# Mutants of a minibinder against [ribosomal protein bS18]-alanine N-acetyltransferase

The target was a bacterial [ribosomal protein bS18]-alanine N-acetyltransferase.

Target sequence: MHESDIPEVLEIERMSFTTPWSEAVFYNEIYRPFSITRVAFAGEKLVGYICANQIIDEGHILNLAVHPDYRRRSIASTLVEGILKELKDCECRVLYLEVRISNHAARKLYEGFGFKVVGIRKCYYVSPIEDAVIMMLEM

Starting binder sequence: MKKKYKIRTKNFEKGLDPFGQGLVPIFREVIQEALKRGLSKSEIKRILRGLSREIADKFFPEASEEEKELLAKTFTLIALMLFHRIEKDAKNQ

A model of the two together, with the target as the first chain:
Amino acid sequence: MHESDIPEVLEIERMSFTTPWSEAVFYNEIYRPFSITRVAFAGEKLVGYICANQIIDEGHILNLAVHPDYRRRSIASTLVEGILKELKDCECRVLYLEVRISNHAARKLYEGFGFKVVGIRKCYYVSPIEDAVIMMLEM
Amino acid sequence: MKKKYKIRTKNFEKGLDPFGQGLVPIFREVIQEALKRGLSKSEIKRILRGLSREIADKFFPEASEEEKELLAKTFTLIALMLFHRIEKDAKNQ
């Protein structure tokens, strides 16, 4: 993800989340050490992105979104696969993420990669208030 | 296989501080020479971990053992991220 991608990323972000990341958050993430960011293109159109990081031997998927008109075309799976390959090559031992308990599509996607539920964080999300499922993959 | 969608990965080097940026050419040279010699991925990673510890010892001699270990792990992560990118670029050529 380059600075020039942020306008298109923000469009998708605002369509995808009730509490979207700000421009400043994406800017900070692309310049954060050990951040792993990827963008997907259909031709010249940015259609998806993933933001992750690794700290020593622990990884986190922080954000994943696909343009609404390009969903169910394996873009999210391709973005996750790329992150998993880099984290494995960098000797990441464990990968975490959070997802709304009601987000069955995202949970099914991650379960397909071998992620398992390891906890619930009560009232973690807002707008609306909702519990988070914490998922983990051992690498 | 031709992918339906192009994936672009950010160059992580710009996010490093000046010391970390100075390590990149050192690690690149070691990785490229090791690949030229036909060393395995595990052998290259072992060399990069050893070099990372040597760098921590040389440049931070007054750091505690705990601090040196953390520095060495951090430098190892820089090296492994660079190695992953070098391998990815080679496969795309």

No affinity was measured for these designs, and every structure and outcome is a computed prediction.

1. Mutating binder Lys88 to Glu was strongly favored by the calculation over the starting design. In the third helix, the lysine had placed a positive charge near target Arg38, whereas the glutamate formed a salt bridge with it. Turning repulsion into attraction probably accounted for the gain. This mutant became the template, the best design so far and the basis for further mutation and comparison.

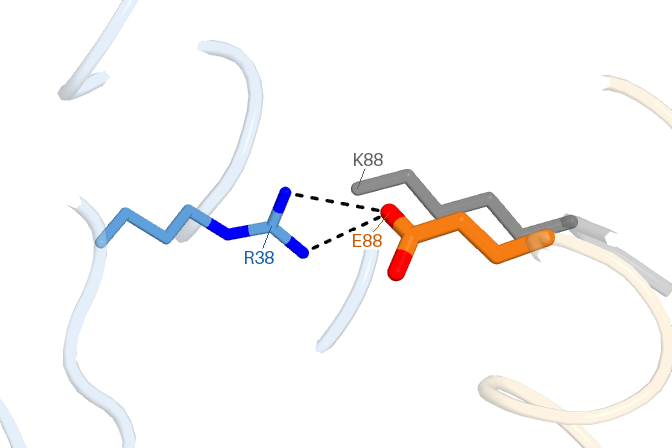
Binder Lys88 to Glu beside target Arg38, with the old side chain gray, the new one orange and target residues blue. The close-ups each come from a single predicted structure, whose polar contacts are dashed; the text counts only contacts that most of the models share.

2. The Arg8 to Asn mutant was far inferior by the score and could not be placed reliably on the target. In the binder's first strand, Arg8 had made a salt bridge with target Asp5, lain against His2, Val39 and Phe41, and shared a backbone hydrogen bond with Val39. The short, neutral asparagine presumably replaced neither the charge pairing nor the packing.

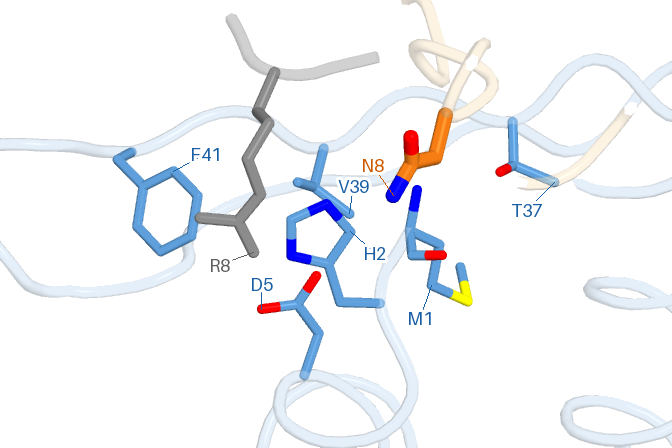
Binder Arg8 to Asn, overlaid on the template pose, with target His2, Asp5, Val39 and Phe41.

3. Leu16 to Ala was heavily disfavored by the calculation. This binder loop leucine had rested against target Phe34, and without it the binding mode was uncertain. A methyl group was probably too small to cover the aromatic ring.

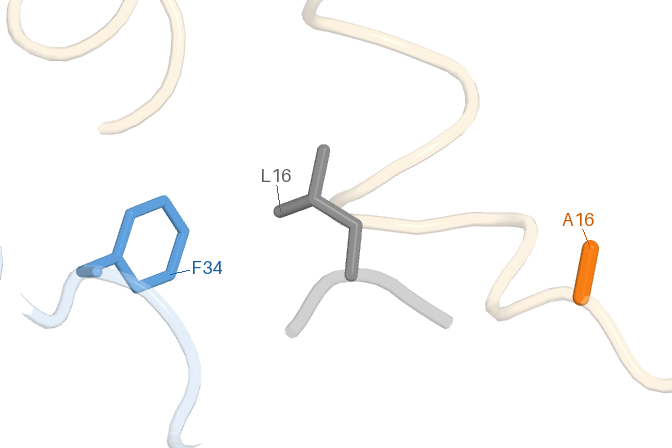
Binder Leu16 to Ala, superimposed on the template pose, with target Phe34.

4. Tyr5 to Phe and Lys10 to Gln together gave a mutant superior by the score. Both lay in loops flanking the binder's first strand. The ring at position 5 kept target Ile75 but exchanged Ala42 and Arg73 for Ser74 and Thr78. Gln10 gave up the lysine's contacts with target His2 and Ile30, retained the backbone pairing with Thr37, and added hydrogen bonds to Thr37 and the Ser35 backbone. These bonds may have helped, although neither mutation could be credited separately. Both entered the template.

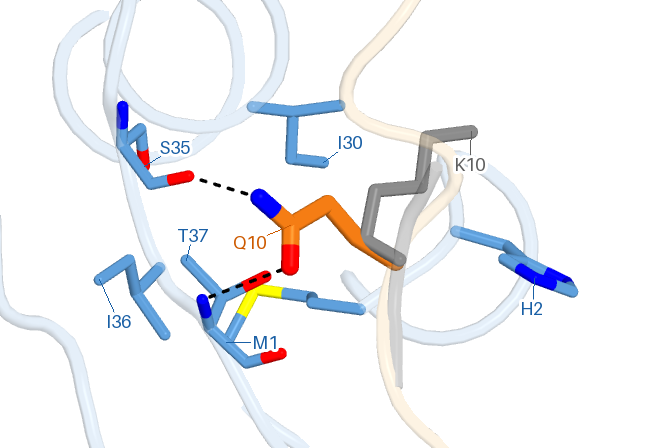
Binder Lys10 to Gln with target Met1, His2, Ile30, Ser35 and Thr37.

5. The calculation disfavored Met81 to Lys in the binder's third helix. Like the methionine, the lysine touched target Phe34 and Cys90, and it added a salt bridge with Glu86, but binder Leu77 lost contact with target Cys90. The cost of putting a charge in a nonpolar patch may have outweighed the new bridge.

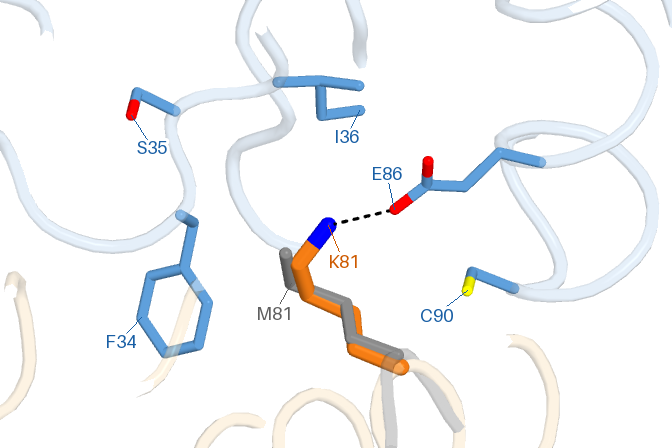
Binder Met81 to Lys with target Phe34, Glu86 and Cys90.

6. Phe5 to Trp left the score essentially unchanged. The larger ring stayed on target Ile75, traded Ser74 and Thr78 for Ala42 and Arg73, and hydrogen-bonded to the Arg73 backbone. This surface appeared to accept different aromatic rings, and the template kept Phe5.

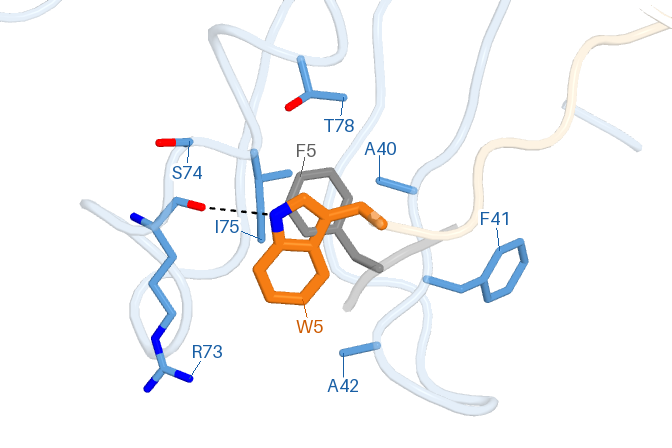
Binder Phe5 to Trp with target Ala42, Arg73, Ser74, Ile75 and Thr78.

7. Changing Ile7 to Lys produced a markedly inferior score, and no dependable complex was predicted. From the binder's first strand, the isoleucine had fitted against target Arg38, Ala40 and Thr78. Lysine probably lost that compact hydrophobic fit while bringing a positive charge close to the arginine.

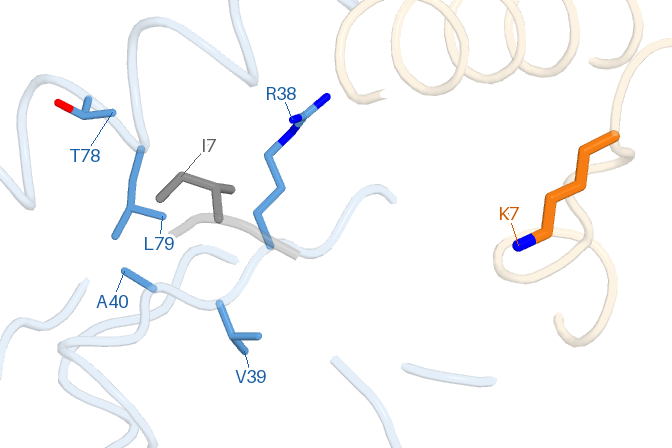
Binder Ile7 to Lys, overlaid on the template pose, with target Arg38, Ala40 and Thr78.

8. The combination of Ile7 to Phe and Lys41 to Tyr was strongly disfavored by the calculation, which left the binder's placement unresolved. Phenylalanine may have been too bulky for the isoleucine's site at target Arg38, Ala40 and Thr78. In the second helix, tyrosine could not reproduce the salt bridge from Lys41 to target Asp89. Either mutation, or both, could have been responsible.

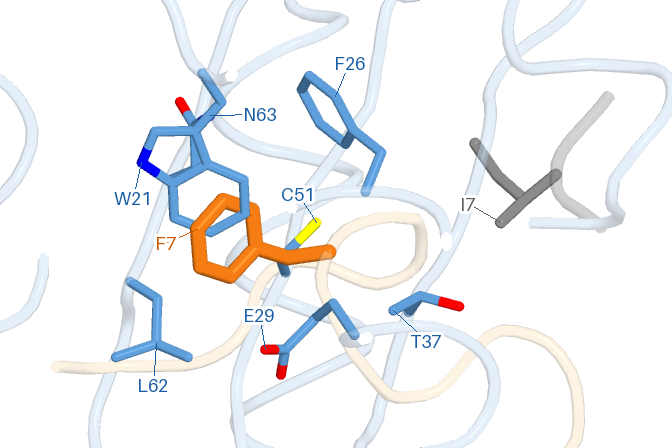
Binder Ile7 to Phe, superimposed on the template pose, with target residues including Trp21, Phe26, Glu29 and Thr37.

9. Phe83 to Leu was neither favored nor disfavored. This position in the binder's third helix made no persistent contact with the target in either form, consistent with the neutral result. Phe83 was retained.

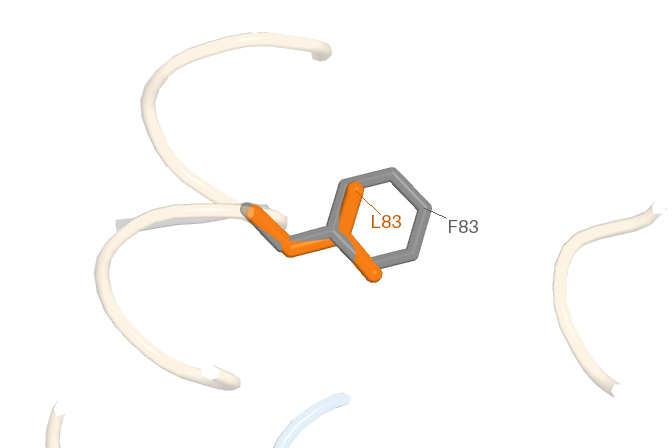
Binder Phe83 to Leu, with no target residue near enough to be drawn.

10. The Arg85 to Tyr mutant scored about level with the template. This third-helix arginine had formed a salt bridge with target Glu86 while lying near the like charge of target Arg38. Tyrosine remained against Glu86 and hydrogen-bonded to it, so losing an attraction and a repulsion together may have balanced out. The mutation was not adopted.

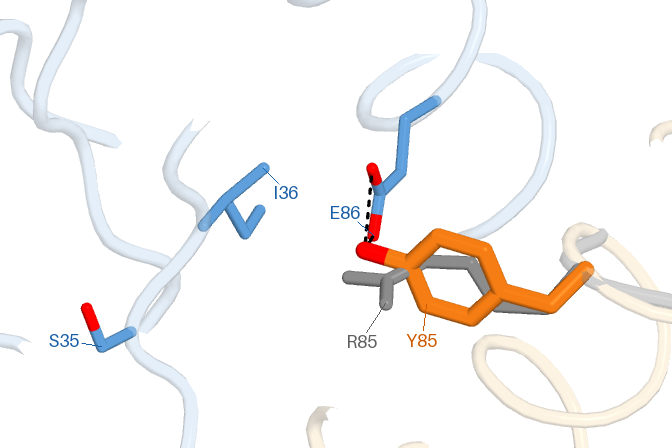
Binder Arg85 to Tyr with target Ser35, Ile36 and Glu86.

11. Leu77 to Phe proved far inferior by the score. The ring touched the same target residues as the leucine, Phe34, Gln54 and Cys90, but binder Leu70 and Lys73, earlier in the same helix, both parted from target Ile56. The extra bulk may have levered that end of the third helix away from the surface.

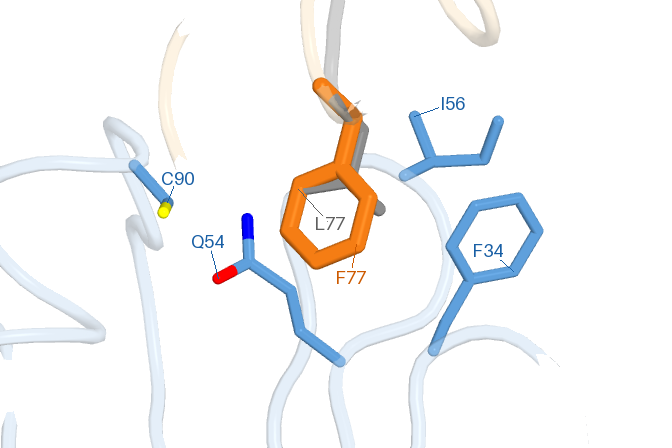
Binder Leu77 to Phe with target Phe34, Gln54, Ile56 and Cys90.

12. The calculation sharply disfavored Phe5 to Asn and found no convincing arrangement of the two proteins. The phenylalanine had covered target Ser74, Ile75 and Thr78. Since tyrosine, phenylalanine and tryptophan had all been accommodated, the small polar amide probably lacked the broad nonpolar face suited to Ile75.

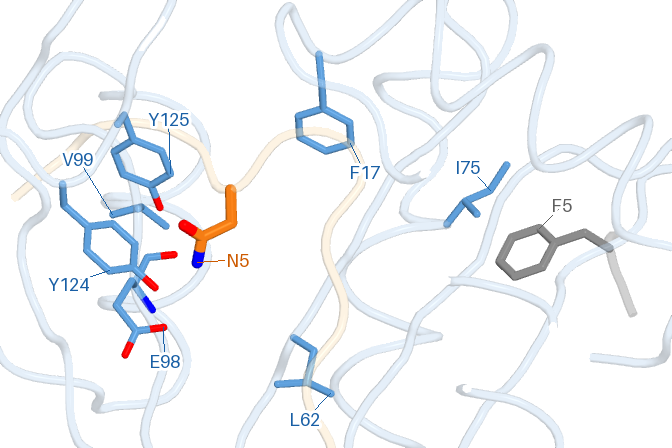
Binder Phe5 to Asn, overlaid on the template pose, with target residues including Phe17, Leu62 and Ile75.

13. Mutation of His84 to Gln gave a greatly inferior score. The third-helix histidine had lain against target Lys85, Glu86 and Asp89 and hydrogen-bonded to Asp89. Glutamine still touched both acids but lost the hydrogen bond and the Lys85 contact, and binder Gln10 also lost its bond to the target Ser35 backbone. The rigid imidazole likely supplied a geometry that the flexible amide did not.

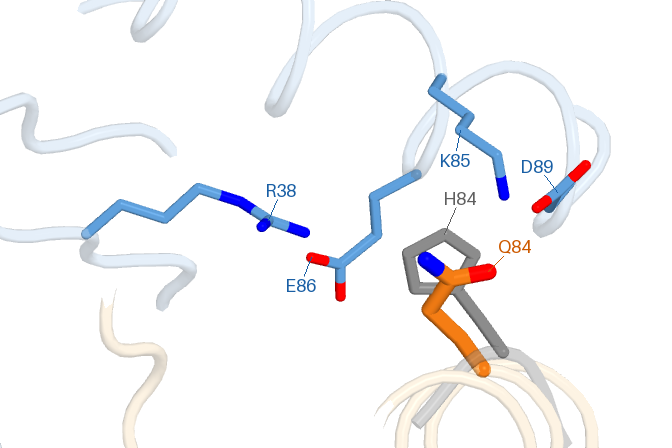
Binder His84 to Gln with target Arg38, Lys85, Glu86 and Asp89.

14. Lys6 to His, paired with Arg8 to Ala, was disfavored by a wide margin, and the modelled complex was unreliable. Binder Lys6 had bonded to target Phe41 through backbone atoms, which histidine also has. Alanine, however, removed the side chain that had reached target His2, Asp5, Val39 and Phe41. Given mutant 2, loss of Arg8 was the likelier cause, though a contribution from His6 was not excluded.

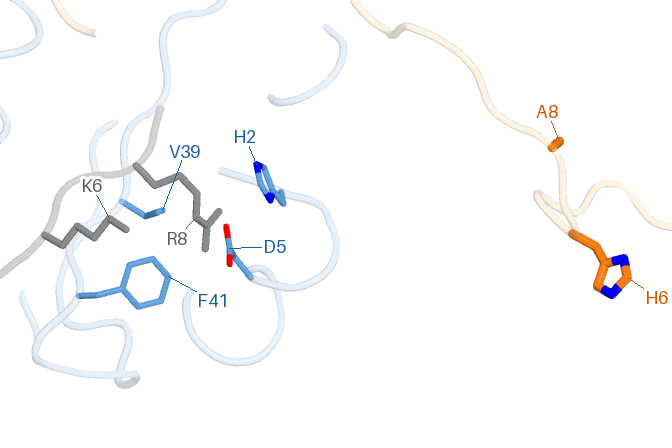
Binder Lys6 to His and Arg8 to Ala, superimposed on the template pose, with target His2, Asp5, Val39 and Phe41.

15. Asn11 to Asp and Lys91 to Glu together made little difference to the score. Binder loop position 11 had no lasting target contact before or after. In the third helix, binder Glu91 removed a like-charge approach to target Lys85 but formed no stable pair with it, which may explain the contrast with mutant 1. Neither mutation was kept.

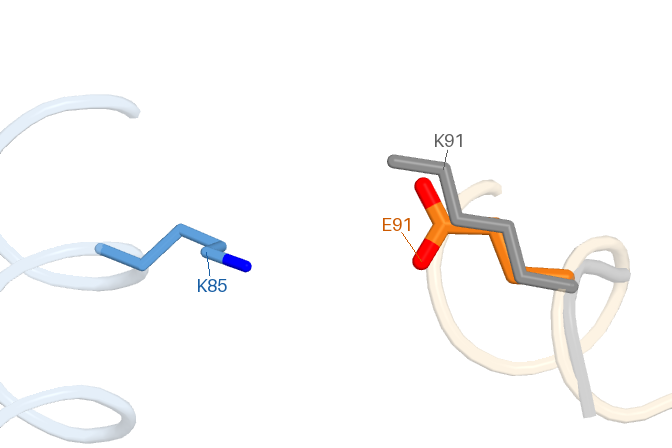
Binder Lys91 to Glu with target Lys85.

16. Gln10 to Asn was favored by the calculation. The shorter residue kept the hydrogen bond to the target Ser35 backbone and the backbone pairing with Thr37, while its other bond to Thr37 now went to the main chain. It left target Met1 for Ile36, which binder Met81 also came to touch. A closer fit of the amide to the target backbone plausibly explained the gain, which came despite a lost hydrogen bond between binder Thr9 and target Arg38. Asn10 was carried into the template.

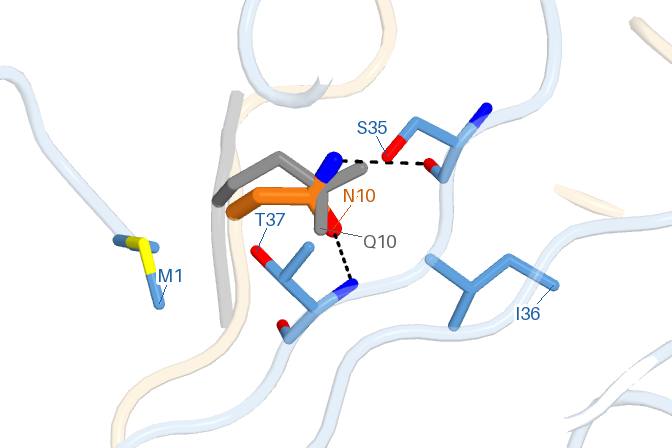
Binder Gln10 to Asn with target Met1, Ser35, Ile36 and Thr37.

17. With Arg49 to Val, the score stayed about the same. Valine gave up the salt bridge from the binder's second helix to target Glu91, but binder Lys45 formed one instead and may have compensated. The template kept Arg49.

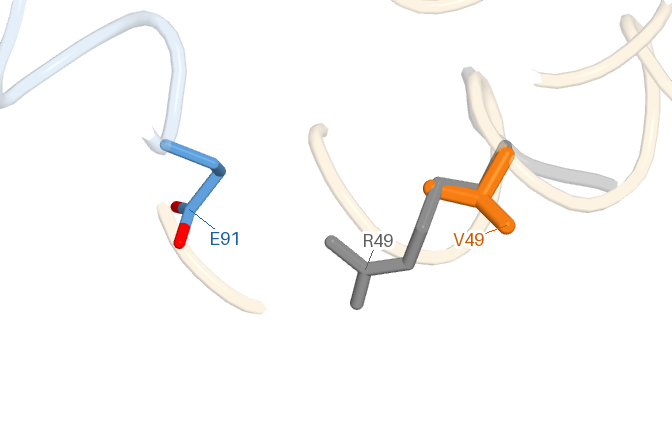
Binder Arg49 to Val with target Glu91.

The best design overall was mutant 16, which differed from the start by Tyr5 to Phe, Lys10 to Asn and Lys88 to Glu. It was far superior to the starting design by the score, and its interface was predicted with confidence.

Final binder sequence: MKKKFKIRTNNFEKGLDPFGQGLVPIFREVIQEALKRGLSKSEIKRILRGLSREIADKFFPEASEEEKELLAKTFTLIALMLFHRIEEDAKNQ

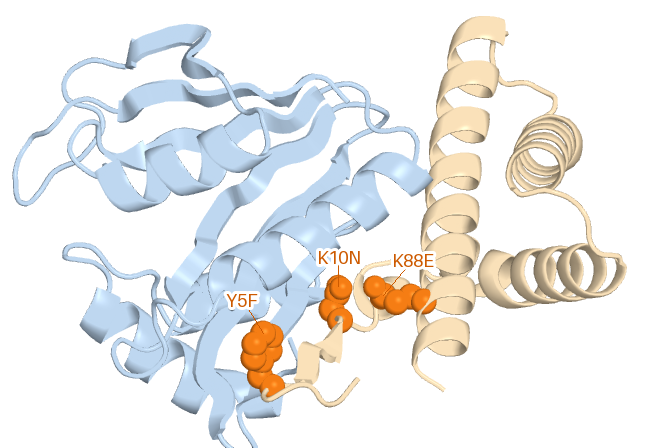
The final complex, with the target pale blue, the binder pale orange and side chains that differ from the start as orange spheres.

The predictions favored a binder whose first strand and adjoining loop paired with the target backbone at Thr37, Val39 and Phe41. Along this segment they preferred an aromatic ring at position 5 against target Ile75, a compact hydrophobic isoleucine at 7 by target Ala40, an arginine at 8 reaching target Asp5, and a short amide at 10 beside target Ser35 and Thr37. Binder Leu16, Leu77 and Met81 provided nonpolar cover for target Phe34, while His84 hydrogen-bonded to target Asp89 and Glu88 paired with target Arg38.

The calculation argued against a positive charge at binder positions 7, 81 or 88, an aromatic ring at 77, small side chains at 5, 8 or 16, and glutamine at 84. It was largely indifferent to the mutations tried at 11, 49, 83, 85 and 91.